The starting design is a nanobody that rests its CDR2 and CDR3 loops against a helical face of an ATP-binding protein from Succinimonas. Every structure and outcome here is computed, and none comes from an experiment.

Target: MIVEKEFNSDIESLNDIQDFISQTAKNCDIPENIILRLNICTDEIVSNIIKFSEARTLSLKFVSGDDGRSFCSISYIDNGKPFNPVTEAKELDTSVPLEDREEGGMGVFIVKKMTKSVTYERDGNLNIFTISI

Starting nanobody: QVQLQESGGGLVQAGGSLRLSCAASGTIFGGNVVGWYRQAPGKERELVASIYGRGRTNYADSVKGRFTISRDNAKNTVYLQMNSLKPEDTAVYYCAVLVFALDPDLPDYKYWGQGTQVTVSS

The two are predicted to dock like this:
């Protein structure tokens, strides 16, 4: 099952984006703990897109997973300037407690912890950031 | 090992307010979900409120508009501000942390505090 929806790339849309993910995932019978993971990742990814890509719009593409490998994948597609949060985020040092870091500095670490894969692609004028869980 | 300690419970009259605190030992709040649950006598434990991410919250319908969950990451502490309390809010309140497993296909872990009694008299 594939579901796609476009949003304004602004902080006011973040709750609507997370509601879209929750509702779509529930319709696909995805367990609540996985939906929580998706929304934690989305909070971080979308906040970074708003802050750094300067896109006007953001599209989400939800794809329900295949048997036994993943529950779903979400692609975050924006038309802003090139920004890959995986390569531009600071790598976390395991000796520094999480509470001592700035909130934004934990984002990529949290996404990697909670997902099976993350990928980034620049296709023409689009950033495509994909998580699979 | 995560250890959670609730405080702030007690006896209060209906319409009153209480603030519960949950202090954690260790570094648990970053990527985890922290929640308040309650269990009234003879009833199952139910989720009251949760907080995660950059501060996204969720509330049970029965407490929306009256209770507020918040956190202070520097103090490793989560709070539950309970206003307009009703006798139906009488329960033992528990802090819990959901810690995500590294493999999403495996069960996540939940750690519980010991609980704090809240009693709302009419």
């Amino acid at each position: 099952m594939i579901v796609e929806k476009e949003f304004n790339s602004d902080i006011e849309s973040l709750n609507d984006i997370q509601d879209f993910i929750s509702q779509t995932a529930k319709n696909c019978d995805i367990p609540e703990n996985i939906i929580l993971r998706l929304n934690i990742c989305t909070d971080e990814i979308v906040s970074n897109i708003i802050k750094f890509s300067e896109a006007r719009t953001l599209s989400l593409k939800f794809v329900s997973g295949d048997d036994g490998r993943s529950f779903c994948s979400i692609s975050y597609i924006d038309n802003g300037k090139p920004f890959n949060p995986v390569t531009e985020a600071k790598e976390l040092d395991t000796s520094v407690p999480l509470e001592d870091r700035e909130e934004g500095g934990m984002g990529v670490f949290i996404v990697k912890k909670m997902t099976k894969s993350v990928t980034y692609e620049r296709d023409g004028n689009l950033n495509i950031f994909t998580i699979s869980i | 090992q995560v250890q959670l300690q609730e405080s702030g419970g007690g006896l209060v009259q209906a319409g009153g307010s209480l603030r519960l605190s949950c202090a954690a030992s260790g570094t648990i709040f970053g990527g985890n979900v922290v929640g308040w649950y309650r269990q009234a006598p003879g009833k199952e434990r139910e989720l009251v409120a949760s907080i995660y991410g950059r501060g996204r919250t969720n509330y049970a319908d029965s407490v929306k508009g009256r209770f507020t969950i918040s956190r202070d990451n520097a103090k490793n502490t989560v709070y539950l501000q309970m206003n307009s309390l009703k006798p139906e809010d009488t329960a033992v309140y528990y802090c819990a942390v959901l810690v995500f497993a590294l493999d999403p296909d495996l069960p996540d872990y939940k750690y519980w505090g010991q609980g704090t009694q809240v009693t709302v008299s009419s």

Numbering is sequential along each chain and follows no antibody scheme. In the binder's CDR2, Y52 lies against target L36, N39 and I40, while R54 and R56 form salt bridges with target E44 and D19, respectively. In CDR3, F100 nestles among target R37, I40 and M114, and binder D108 pairs with target R37. Each variant mutates the best binder so far, called the parent.

## L98->W

Binder L98 only grazes target L36. What does the larger side chain of L98->W do?

Prediction: The variant scores far above the start and becomes the parent. W98 lies against target E32, N33 and L36, suggesting that its broad ring fills space leucine leaves open. The pose shifts, with binder Y52 gaining a hydrogen bond to target Q18 and binder R56 losing its salt bridge.

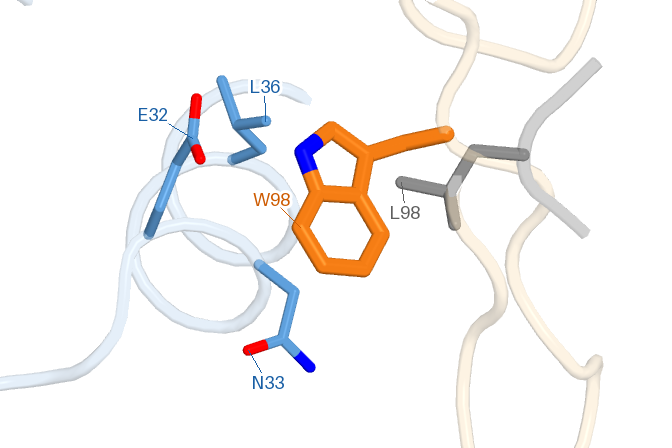
L98->W beside target E32, N33 and L36, with the old side chain gray, the new one orange and target residues blue. Here and below, any dashes link polar atoms that lie close in one sampled model; the discussion ignores those that don't recur across predictions.

## F100->W and D108->F

Binder F100 now touches target N33, L36, R37, I40 and M114, while binder D108 bonds with target N33 and R37. How do F100->W and D108->F fare together?

Prediction: The calculation strongly disfavors them and finds no reliable pose. Crowding at 100 or loss of the salt bridge at 108 could be responsible.

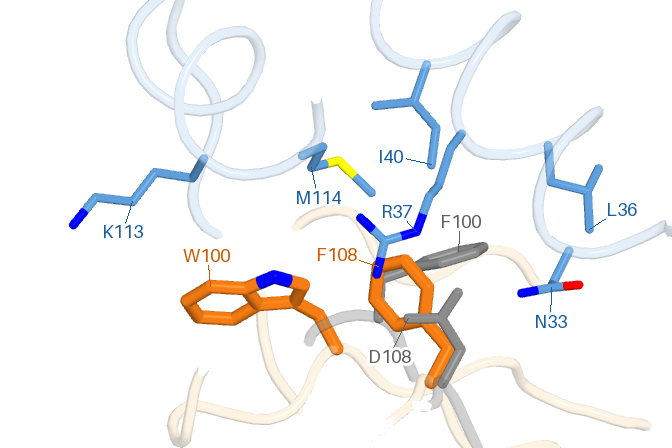
F100->W and D108->F laid onto the parent's pose, near target N33, R37, I40 and M114.

## L102->D

Binder L102 leans on target I110 and K113. What happens when L102->D puts a negative charge there?

Prediction: The variant scores level with the parent, which stays. D102 forms a salt bridge with target K113, but the I110 contact disappears, as does binder D103's backbone hydrogen bond to target K113. Gains and losses may cancel.

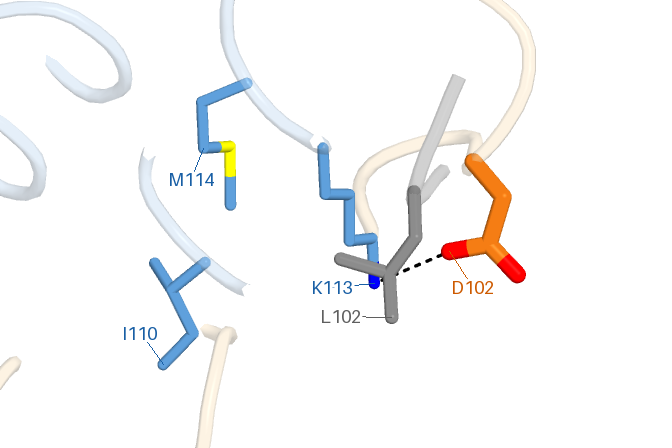
L102->D with target I110, K113 and M114.

## L102->D and D103->S

Next to L102 and its contacts with target I110 and K113, binder D103 bonds backbone to backbone with that lysine. What if L102->D comes with D103->S?

Prediction: The predicted effect is positive, and both mutations carry forward. D102 only brushes target K112 and K113, while S103 makes a backbone hydrogen bond with target R37. Binder F100 gains one with target K113, and binder P104 reaches target M114 and I133. Since L102->D alone is neutral, serine seems to make the difference, perhaps by letting the loop resettle.

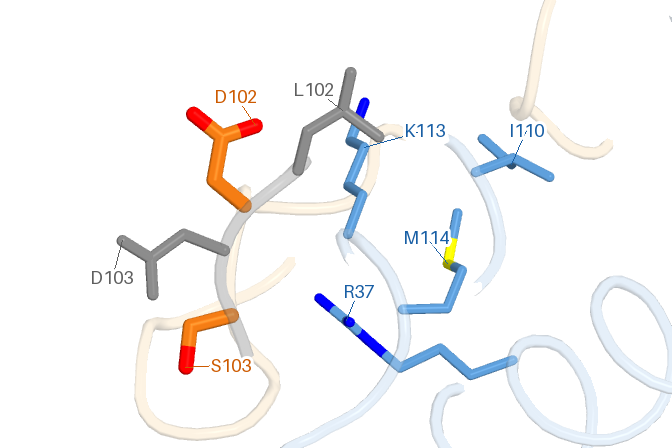
L102->D and D103->S with target R37, I110, K113 and M114.

## G31->R and R54->S

Binder G31 skims target I40, I110 and M114. Binder R54 bonds with target D43 and E44 but sits near the like charge of target R101. Do G31->R and R54->S change the balance?

Prediction: The calculation is indifferent, so the parent stands. R31 touches target M114, and S54 hydrogen-bonds to target D43. New contacts and reduced repulsion may offset the lost bridge to target E44.

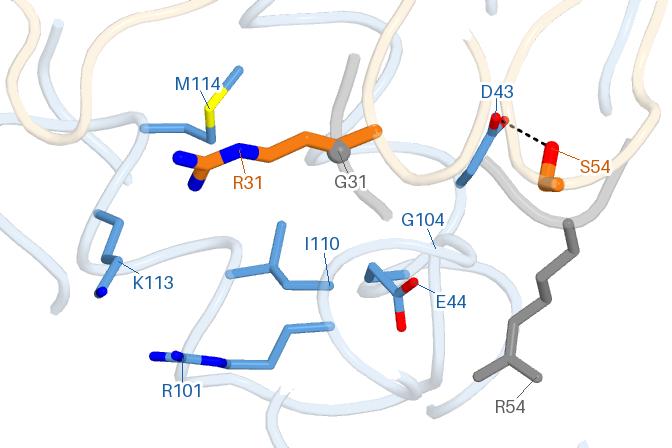
G31->R and R54->S with target D43, E44, R101 and M114.

## R54->N and A101->Q

Binder R54 pairs with target E44, and binder A101 has a backbone hydrogen bond with target R37. What follows from R54->N and A101->Q?

Prediction: This variant scores below the parent. N54 hydrogen-bonds to target D43, and Q101 keeps the backbone bond. Losing the salt bridge without enough compensation could explain the drop, though glutamine's bulk might also contribute.

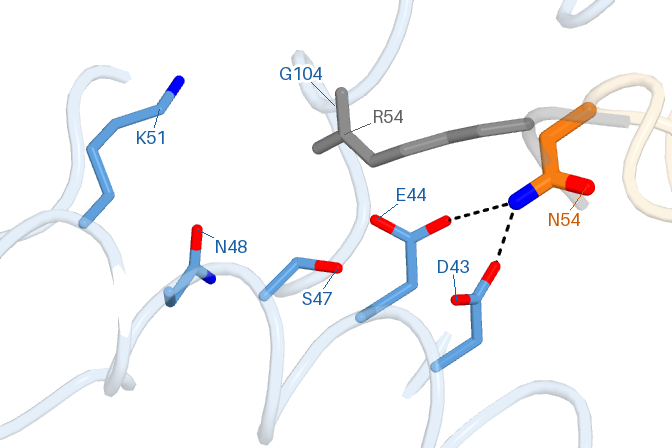
R54->N with target D43, E44, S47 and N48.

## D102->I

Binder D102 is in only faint contact with target K112 and K113. How does the loop take D102->I?

Prediction: The mutation is computed to be highly unfavorable. I102 hardly reaches target K113, binder F100 loses its backbone bond, and binder P104 leaves target I133. These small changes don't explain so large a drop. Leucine is tolerated here in an earlier parent, so isoleucine's branching near the backbone may be the problem.

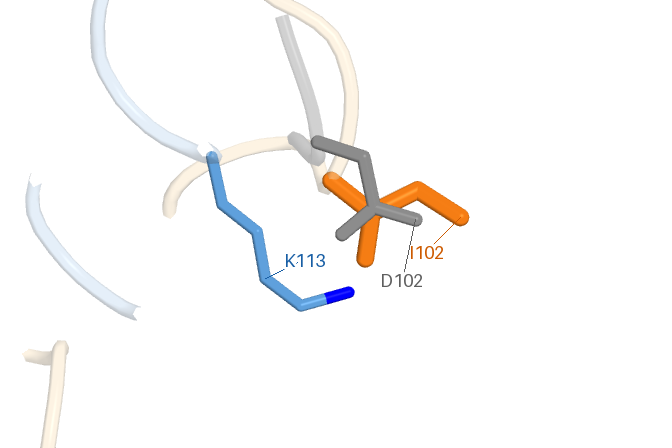
D102->I beside target K113.

## V33->M and W98->N

Binder V33 touches target L36 and I40, and binder W98 covers target E32, N33 and L36. What do V33->M and W98->N do to this patch?

Prediction: The predicted effect is negative. Both new side chains retain only target L36, and binder Y37 loses a hydrogen bond to target E32. Thinner coverage of the helix is a likely cause, though neither mutation is isolated.

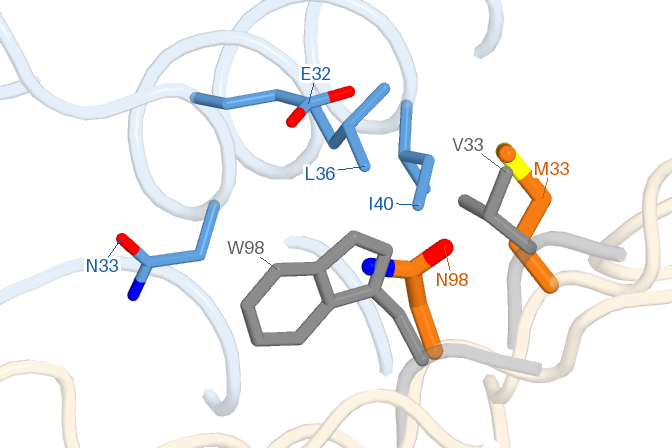
V33->M and W98->N with target E32, N33, L36 and I40.

## G31->V

Lacking a side chain, binder G31 scarcely meets target I40, I110 and M114. Does G31->V matter?

Prediction: It scores about even with the parent and is not kept. V31 rests on target I110 while binder F100 loses its backbone bond to target K113, possibly an even trade.

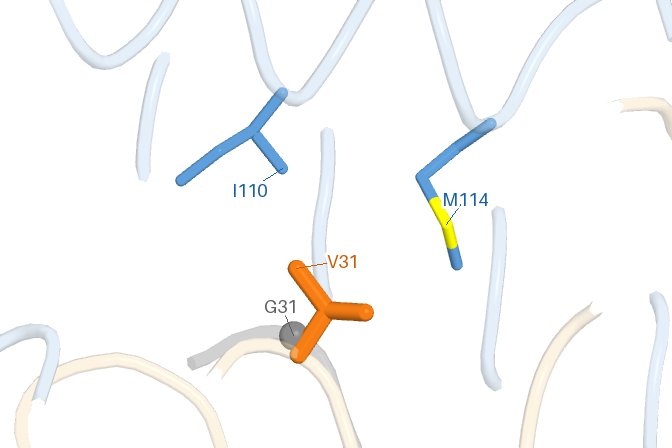
G31->V with target I110 and M114.

## F100->V

Binder F100 spans target N33, L36, R37, I40 and M114. What happens with the smaller hydrophobic residue of F100->V?

Prediction: The variant scores far below the parent, and its placement on the target is uncertain. Valine is probably too short to bridge the helices as the phenyl ring does.

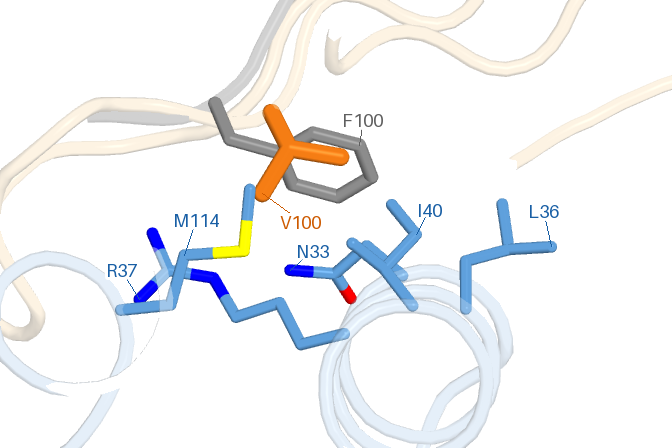
F100->V with target N33, L36, R37, I40 and M114.

## P104->D

Binder P104 sits among target R37, M114, T115, K116 and I133, a mix of basic and uncharged residues. How does P104->D fit?

Prediction: It is strongly disfavored by the calculation. The pose moves, D104 merely grazes target K113, and binder D105 loses its salt bridge to target K116. Despite the nearby positive charges, this spot appears to prefer a nonpolar occupant.

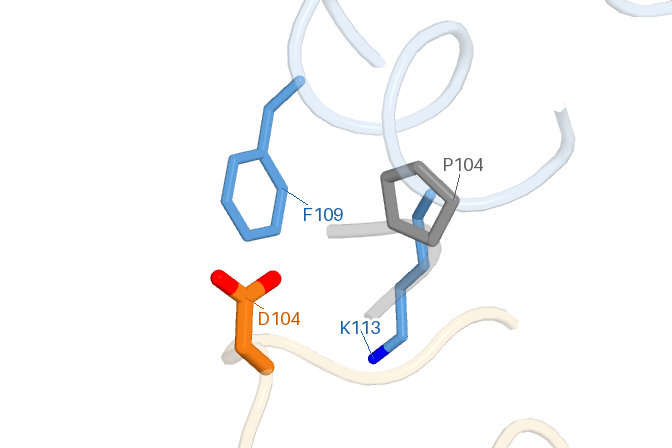
P104->D near target F109 and K113, with the old binder laid onto the new pose.

## G31->L and Y52->F

Binder G31 lies at the fringe of target I110. Binder Y52 touches target N39 and I40 and hydrogen-bonds to target Q18. Where do G31->L and Y52->F leave the design?

Prediction: The predicted effect is neutral, and the parent remains. L31 reaches target I110 and K113, while F52 keeps the ring contacts without the hydrogen bond. The hydroxyl may be dispensable, or leucine may make up for it.

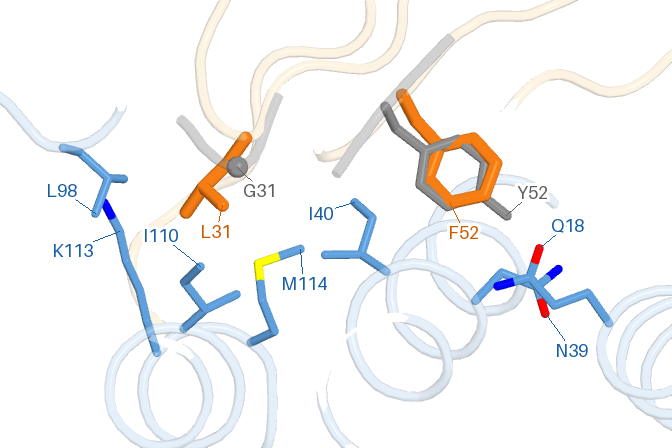
G31->L and Y52->F with target Q18, N39, I40, I110 and K113.

## P104->A

The ring of binder P104 contacts target R37, M114, T115, K116 and I133. What does P104->A change?

Prediction: The mutation is computed to be unfavorable. A104 keeps only target T115 and K116, suggesting that a methyl group fills too little of the site.

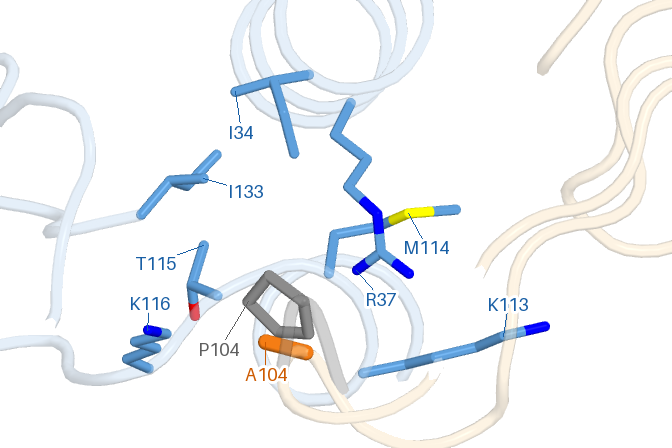
P104->A with target R37, M114, T115, K116 and I133.

## R56->T

Binder R56 lies along target L14 and hydrogen-bonds to target N15. How does R56->T compare?

Prediction: The calculation favors neither, so arginine stays. T56 hydrogen-bonds to target D43 instead, and this new polar contact may stand in for those lost.

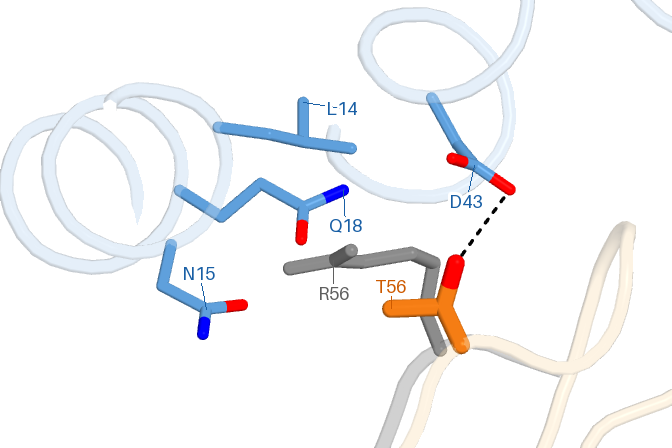
R56->T with target L14, N15, Q18 and D43.

## G30->R and P104->V

Binder G30 just brushes target E103, while binder P104 touches target R37, M114, T115, K116 and I133. What comes of G30->R with P104->V?

Prediction: The variant scores above the parent, and both mutations are kept. R30 forms a salt bridge with target E44 and lies across target M106 and I110. V104 holds target T115, K116 and I133, and binder D102 pairs with target K113, though polar contacts to target E32 are lost. Arginine's long chain and charged tip plausibly suit its mixed patch, but neither mutation can be credited alone.

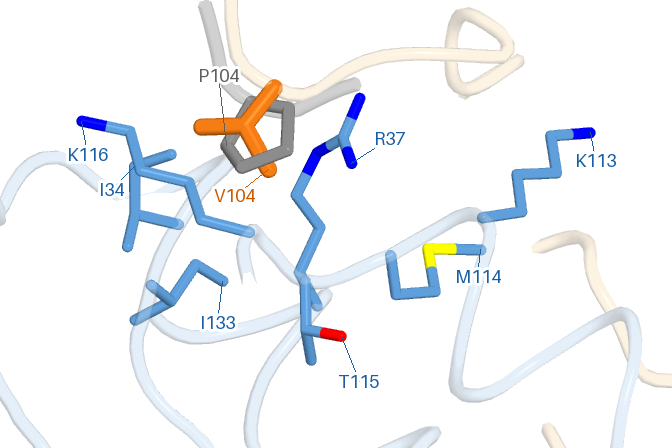
P104->V with target T115, K116 and I133.

## What this target wants

The best design scores far above the start and carries G30->R, L98->W, L102->D, D103->S and P104->V. Its interface is predicted with confidence.

Final nanobody: QVQLQESGGGLVQAGGSLRLSCAASGTIFRGNVVGWYRQAPGKERELVASIYGRGRTNYADSVKGRFTISRDNAKNTVYLQMNSLKPEDTAVYYCAVWVFADSVDLPDYKYWGQGTQVTVSS

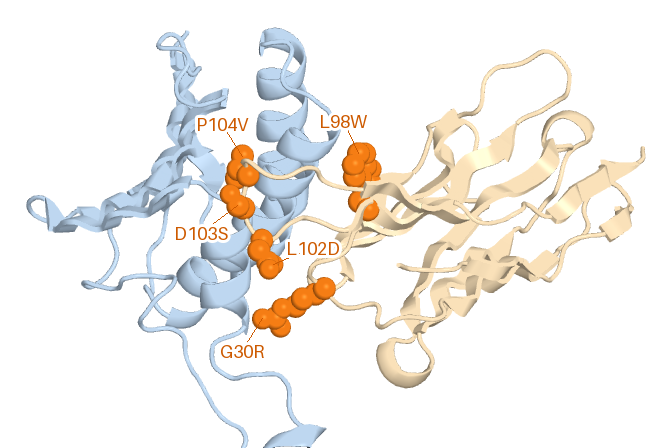
The final complex, with the target pale blue, the binder pale orange and side chains that differ from the start as orange spheres.

The predictions favor an aromatic core in CDR3: tryptophan at 98 over target E32, N33 and L36, and phenylalanine at 100 reaching target I40 and M114. Binder V33 and a ring at 52 extend that cover. Farther along CDR3, they favor serine at 103 alongside aspartate at 102, and a compact nonpolar residue at 104, either proline or, together with binder R30, valine.

Around this core, the favored design matches charges. Binder R30 and R54 face target E44, binder D102 faces target K113, and binder D108 faces target R37. Binder positions 31 and 56 appear permissive.

The calculations argue against valine at binder position 100, isoleucine at 102, and aspartate or alanine at 104. They also disfavor F100->W with D108->F, R54->N with A101->Q, and V33->M with W98->N, although the cost within each pair cannot be assigned.